# Tuning a minibinder against a Blastopirellula marina phospholipase

The target is a phospholipase from Blastopirellula marina.

Target sequence: MADYSELDELAAKHHFILAYPAGIRGSWRVPMPDAPNANVEEDIQLFDALVEQISAQHAIDHDRIYVVGMSQGAIFAQWLASQRPDEIAAVAAHSGSPPKVFEFSTAKVSTLLIAGQEDLVHDSMRDDVTQYQAAGCEAKFLSIPNLGHAWSAAHNKAIWDFLSRHVLKSKEPD

Starting minibinder: MSYILLIKDKDGNVLGILEVSKETFEKLKEEAKKRGEPSDLITLEDGSKVYLLESESDISAAVLIPINSDKGEVVKFIPQ

Predicted structure:
């Protein structure tokens, strides 16, 4: 992700910590309808550990933690937000719908959905936005012409503009 | 280059997206040909579809945390 996303330049410009969990790569597990995965909670607990480690080293705003995912990472980011709705202020999901077992009716975390128009997930993600909105959850769709299953760094500003306007509503800052 | 399997159920819902080795990806393309299918698709017995995609992007995630500073930081978290 770091090599193709150009998010490190965005972090330098907008003054945020950008963390890439190396151990999550390749497994980003979500619940399946017919095959429950005993290790699904492990990937969520890795997010908890990452935040704890960063907060031990930096003074962070716990009300402005954001998650961004590509492909299976986008599927996981949406699942993670459903499991940590009081810790994640917003999500950007690039090239991946939420998992099939996902309950849109309980969705709380504002979500930016991003897909290339040539991507096999594009139409599914367009439909996802309407399901988020029908549940009363803020969601927006960014449809990118002439793009397949790939990250569009040209839209990083749009991603940050969406994420950065969200703050957790249930907490008052100290 | 990343070699990706995009898996849909019979109703078209995305079940998952996997990154595989180039060797595994090429073996699956040969399996598709042996089944008489397009080289980029395998249809399973239950009607699920496995799409074979090449991408310059992988299956990763990142966490973004604003800090009270004039300078951004890039932190590579390596869980061990």
């Amino acid at each position: 992700m770091a090599d193709y996303s150009e998010l490190d330049e965005l972090a330098a410009k907008h003054h945020f910590i950008l963390a890439y969990p190396a151990g999550i790569r390749g497994s980003w597990r979500v619940p399946m309808p017919d095959a429950p995965n005993a290790n699904v909670e492990e990937d969520i607990q890795l997010f908890d550990a990452l935040v704890e480690q960063i907060s031990a080293q930096h003074a962070i705003d716990h009300d402005r933690i954001y998650v961004v995912g590509m492909s299976q990472g986008a599927i996981f980011a949406q699942w993670l937000a459903s499991q940590r709705p009081d810790e994640i202020a917003a999500v950007a999901a690039h090239s991946g719908s939420p998992p099939k077992v996902f309950e849109f009716s309980t969705a709380k975390v504002s979500t930016l959905l991003i897909a290339g128009q040539e991507d096999l997930v594009h139409d599914s993600m367009r439909d996802d936005v309407t399901q988020y909105q029908a549940a009363g959850c803020e969601a927006k769709f960014l449809s990118i012409p002439n793009l397949g299953h790939a990250w569009s760094a040209a839209h990083n500003k749009a991603i940050w503009d969406f994420l950065s306007r969200h703050v957790l509503k249930s907490k008052e800052p100290d | 280059m990343s070699y990706i399997l995009l898996i849909k159920d019979k109703d078209g819902n995305v079940l998952g997206i996997l990154e595989v080795s180039k060797e595994t990806f090429e073996k699956l393309k040969e399996e598709a040909k042996k089944r008489g299918e397009p080289s980029d698709l395998i249809t399973l017995e239950d009607g699920s579809k496995v799409y074979l995609l090449e991408s310059e992007s992988d299956i990763s995630a990142a966490v973004l945390i604003p800090i009270n500073s004039d300078k951004g930081e890039v932190v590579k978290f390596i869980p061990q």

All structures and effects on binding described here are computed, not measured.

## The central strand and its flanking loops

Step 1 mutates the binder with A61V and I67V, and the predicted effect on binding is favorable. In the binder's central strand, Ala61 rests against target Trp28; the larger valine keeps that contact and adds target Gly73. At loop position 67, valine still lies against target Ile17 but loses a backbone hydrogen bond to target His15. Fuller packing at 61 plausibly explains the gain, though the mutations are not tested separately. Both enter the working design.

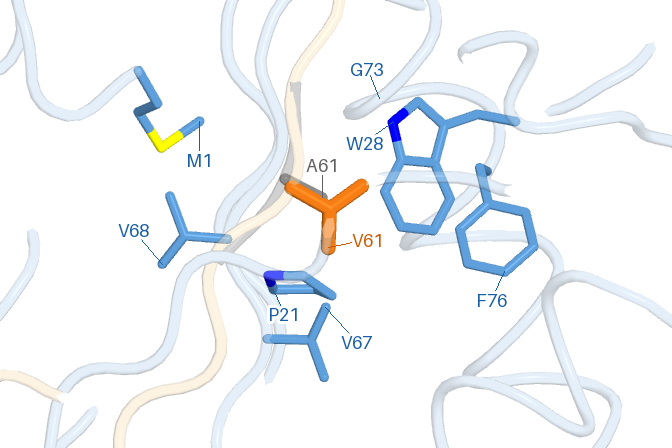
A61V, with the old side chain in gray, the new one in orange and target residues, including Trp28 and Gly73, in blue. Each close-up shows one of several predicted models, with close polar atoms joined by dashes; the text goes by what most predictions agree on, which may be fewer bonds.

Step 2, K71R with P79N, has no predicted effect. Either basic side chain at 71 only grazes target His15, while position 79 trades target Leu46 for Ala22. These loop positions appear tolerant, and the working design stays as it is.

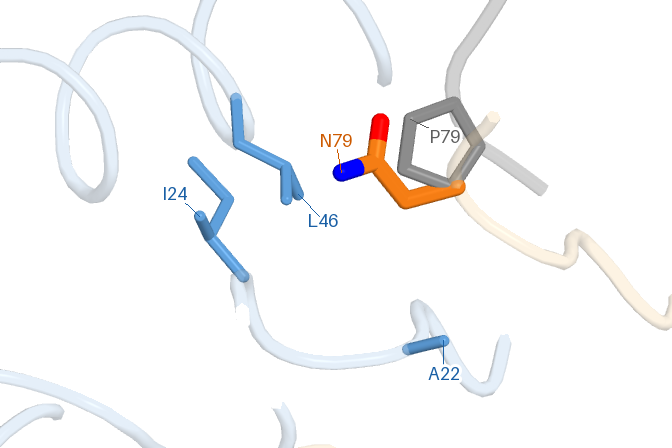
P79N beside target Ala22, Ile24 and Leu46.

In step 3, I4T, S57Y, L64V and P79I are predicted to weaken binding greatly. Binder Ser57 nestles among target Tyr4, Met70 and Ala150 and hydrogen-bonds to the target's Trp151 backbone. Tyrosine keeps only Met70 and bonds to target Ser71 instead, suggesting that the site suits a small side chain. Binder Val64 also loses target Leu18 and Val68, so the cause is uncertain. All four mutations are dropped.

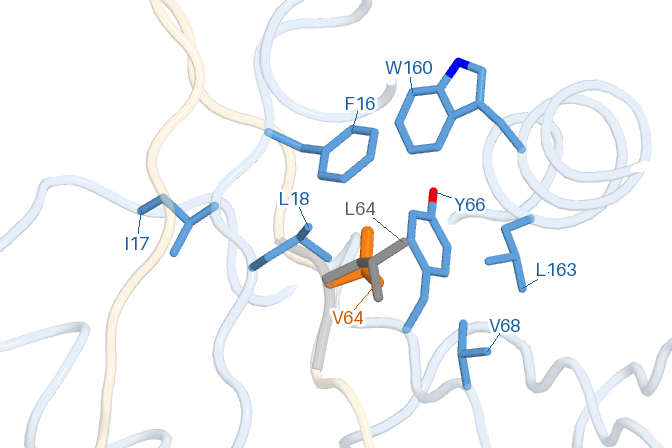
L64V among target Phe16, Leu18, Tyr66, Val68 and Trp160.

Step 4 brings I4L, V14I, I59P and V74F, and the modelled hold on the target is firmer than the working design's. Binder Ile14 reaches target Ser97 and Val121, which valine does not pack against. Binder Pro59 gives up a backbone hydrogen bond to target Trp28 but adds target Ser71 to its Gln72 contact. The ring of binder Phe74 covers target Asp8, Ala11, Ala12 and Leu18, while binder Leu4 makes only glancing contact. Extra nonpolar coverage probably helps, and all four are kept.

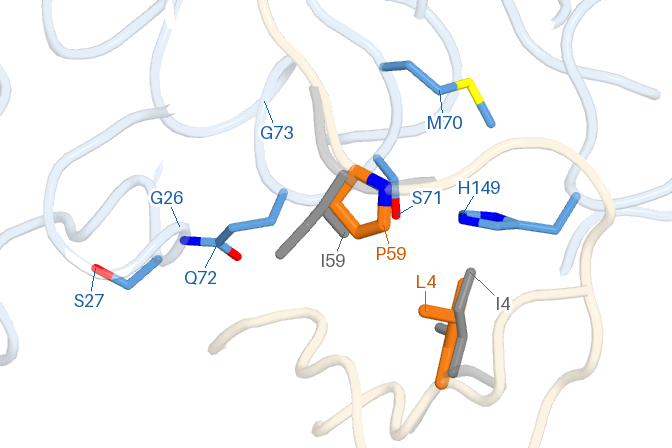
I59P and I4L near target Ser71, Gln72 and His149.

## The outer strands and the C-terminal loop

Step 5 tries I17L and E56I, whose predicted effect is strongly detrimental. On its second strand, the binder's Ile17 packs against target Ser71, Gln72 and Ile75, with a backbone hydrogen bond to Gln72. Leucine keeps none of this, and position 56 has little contact to lose. Isoleucine's branching near the backbone, which suits strands, may matter here. Neither mutation is kept.

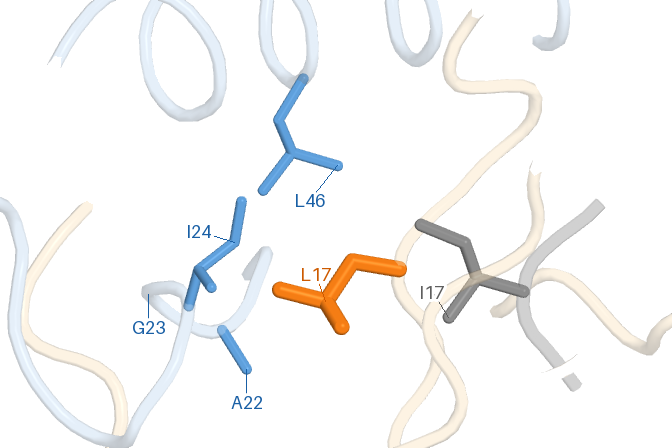
I17L, with the old binder laid onto the new pose, near target Ala22, Gly23, Ile24 and Leu46.

Step 6, combining K8L, G72Q, F74V and F77R, is computed to be very unfavorable. Leucine cannot replace the hydrogen bond from binder Lys8 to the target's Leu120 backbone, and binder Val74 gives up the ring's packing. Binder Arg77 loses phenylalanine's backbone pairing and its contacts with target Ala19, Leu50, Gln53 and Ile54, a largely nonpolar patch. The binder shifts position, and the set is discarded.

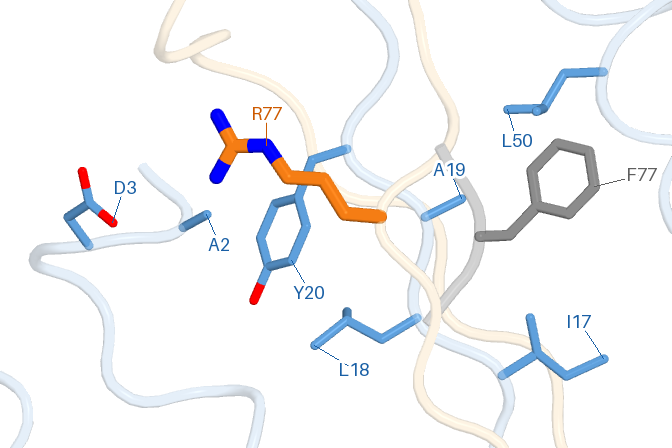
F77R near target Leu18, Ala19, Tyr20 and Leu50.

In step 7, I14Y, V63F, V75I and F77I are predicted to weaken binding severely. No reliable bound arrangement emerges, so new contacts cannot be read. Binder Val63 normally sits against target Phe47 and Leu50, where a ring might crowd the strand, but any of the four could be responsible. None is kept.

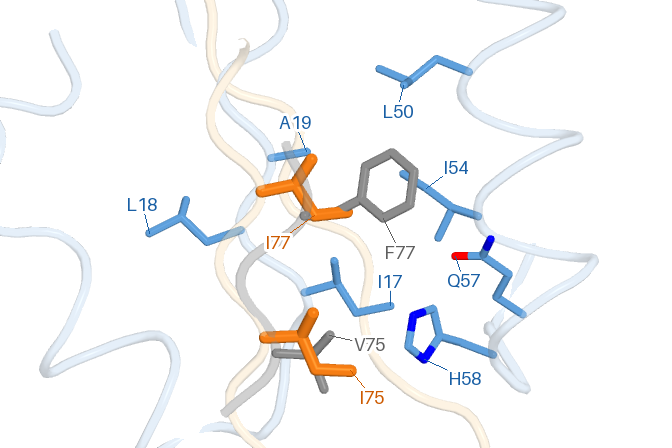
F77I and V75I near target Ile17, Leu18, Leu50, Ile54 and His58.

Step 8 applies I14Y, V61A and Q80G, and the modelled hold is much looser. Binder Ala61 gives back the contact with target Gly73, while position 80 has little to lose. Binder Tyr14 adds target Ile75, yet nearby binder Lys8 loses its hydrogen bond and binder Ile17 its packing on target Gln72. The bulky ring may unsettle its neighbors. The working design is unchanged.

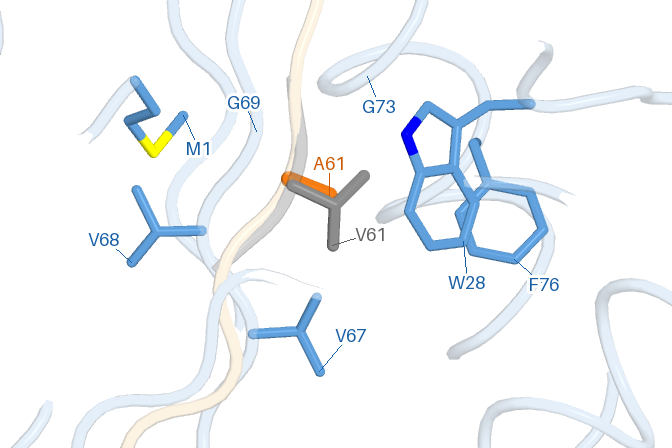
V61A near target Trp28, Val67, Gly73 and Phe76.

## The central strand and the target's His149 loop

Step 9 tests L53V, L64V and F77Y, and the predicted effect is neutral. Binder Val53 still meets target His149. Binder Val64 retains its backbone pairing with target Tyr66 but loses target Leu18, Val68 and Trp160, and binder Tyr77 sheds most of phenylalanine's contacts. The contacts do not explain why this costs so little. The result does suggest that L64V alone is not behind the drop in step 3. The variant is not adopted.

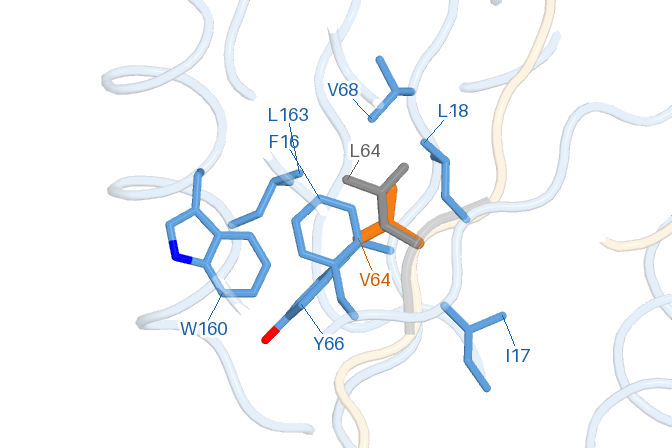
L64V beside target Phe16, Tyr66, Val68 and Trp160.

Step 10, with L4D, L15Q and S57T, is computed to be highly unfavorable and yields no dependable complex. Aspartate puts a charge into the binder's first strand, glutamine replaces a leucine lying against target Met32 and Lys100, and threonine adds a methyl group at the snug position 57. Either folding or fit could suffer, and all three are dropped.

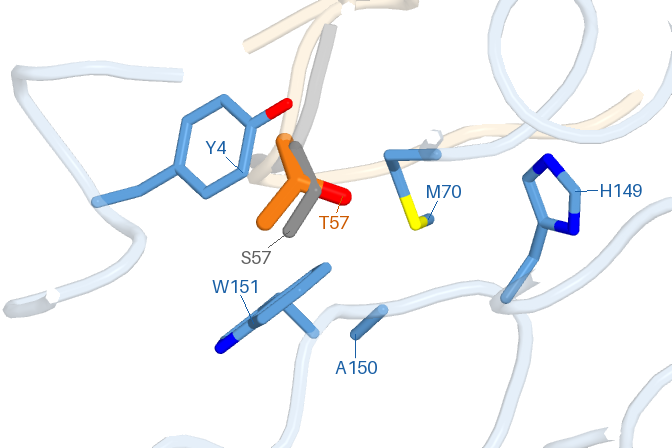
S57T near target Tyr4, Met70, Ala150 and Trp151.

In step 11, I14Y, L64I and G72Y are predicted to weaken binding sharply. Binder Ile64 loses target Leu18 and Trp160, although valine's similar losses are tolerated in step 9. Binder Tyr72 makes a backbone hydrogen bond to target His15, while binder Val67 loses one. Binder Tyr14 again reaches target Ile75 as binder Ile17 loses its packing on target Gln72. This repetition makes I14Y a suspect, though it is never tried alone. The set is discarded.

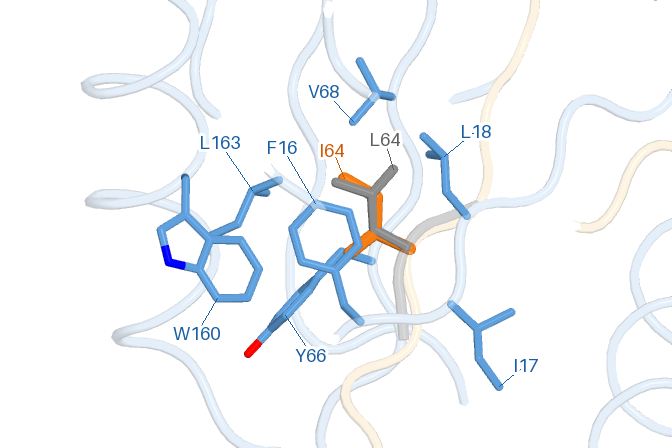
L64I among target Phe16, Leu18, Tyr66, Val68 and Trp160.

## Around the target's Trp28 and N-terminus

Step 12 introduces K8R, N13T, P59R and Q80R, and the modelled hold is far looser, with no credible placement of the binder. Positions 13 and 80 have only marginal contacts beforehand. Likelier causes are the replacement of compact binder Pro59, against target Ser71 and Gln72, by a long charged chain, or disruption of binder Lys8's hydrogen bond. None is carried forward.

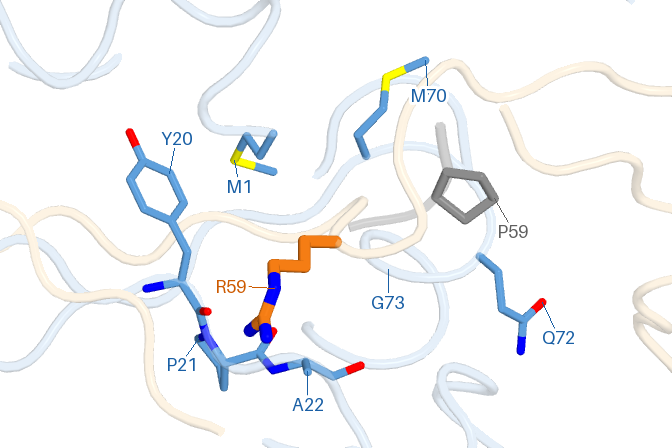
P59R, with the variant laid onto the earlier design's pose, near target Met1, Met70, Gln72 and Gly73.

Step 13 makes D58E, V61L and K76R, and the predicted effect is favorable. Binder Leu61 keeps target Trp28 and exchanges Gly73 for target Val67, Phe76 and Ala77, apparently filling a hydrophobic pocket. The longer binder Glu58 adds a hydrogen bond to the target's Met1 backbone and packs against target Tyr4. Binder Arg76 preserves lysine's salt bridge to target Asp8. The gain probably comes from 58, 61 or both, and all three join the working design.

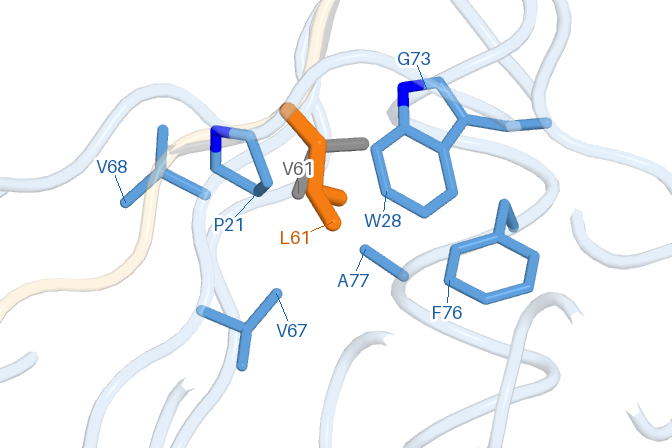
V61L among target Trp28, Val67, Phe76 and Ala77.

Step 14, L15D with S60A and F74E, is computed to be unfavorable. Binder Asp15 forms a salt bridge with target Lys100 but gives up leucine's packing there and on target Pro33. Binder Ala60 lacks the hydroxyl that bonds to target Tyr4. Binder Glu74 finds no stable partner, perhaps repelled by target Asp8. The new salt bridge seems not to repay these losses, and the mutations are dropped.

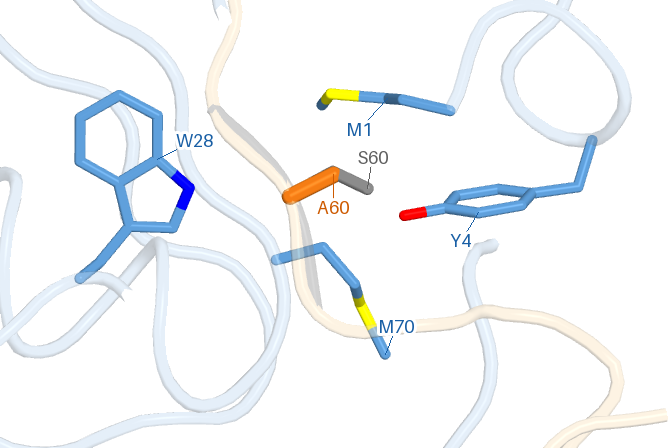
S60A near target Met1, Tyr4 and Met70.

In step 15, E58P, L61D, V67A and F74H are predicted to weaken binding greatly. Binder Asp61 hydrogen-bonds to target Trp28 but abandons the other pocket residues, and burying its charge is probably costly. Binder Pro58 loses the bond to target Met1, binder Ala67 loses its packing on target Phe16 and Ile17, and binder His74 has no lasting contact. None is kept.

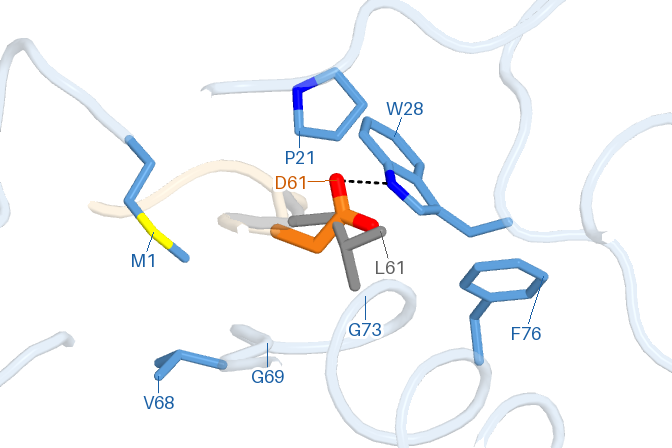
L61D near target Trp28, Gly73 and Phe76.

## What this target wants from a binder

The best design comes from step 13 and carries I4L, V14I, D58E, I59P, A61L, I67V, V74F and K76R. It is predicted to bind far better than the start, with a confidently modelled interface.

Final sequence: MSYLLLIKDKDGNILGILEVSKETFEKLKEEAKKRGEPSDLITLEDGSKVYLLESESEPSLAVLIPVNSDKGEFVRFIPQ

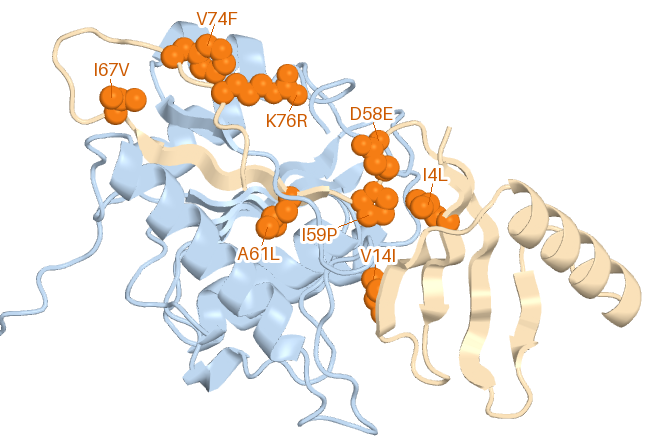
The final complex, with the target in pale blue, the binder in pale orange and side chains that differ from the start as orange spheres.

The predictions favor a central binder strand, residues 60 to 66, whose backbone pairs with target Ile17, Ala19, Tyr66, Val68 and Met70. Along it, they favor aliphatic side chains, notably leucine at 61 for the target's Trp28 pocket and valine at 63. Position 64 tolerates valine as well as leucine in one combination.

Around that strand, the favored binder has isoleucine at 14 and 17, leucine at 15, proline at 59 and phenylalanine at 74, with an aromatic ring at 77. Its polar anchors are Lys8, Ser57, Glu58 and Ser60, plus a basic residue at 76 facing target Asp8.

The predictions disfavor tyrosine at 14, leucine at 17, anything larger than serine at 57, and charges at packing positions 15, 59, 61, 74 and 77. Because every step combines mutations, each of these preferences remains an inference.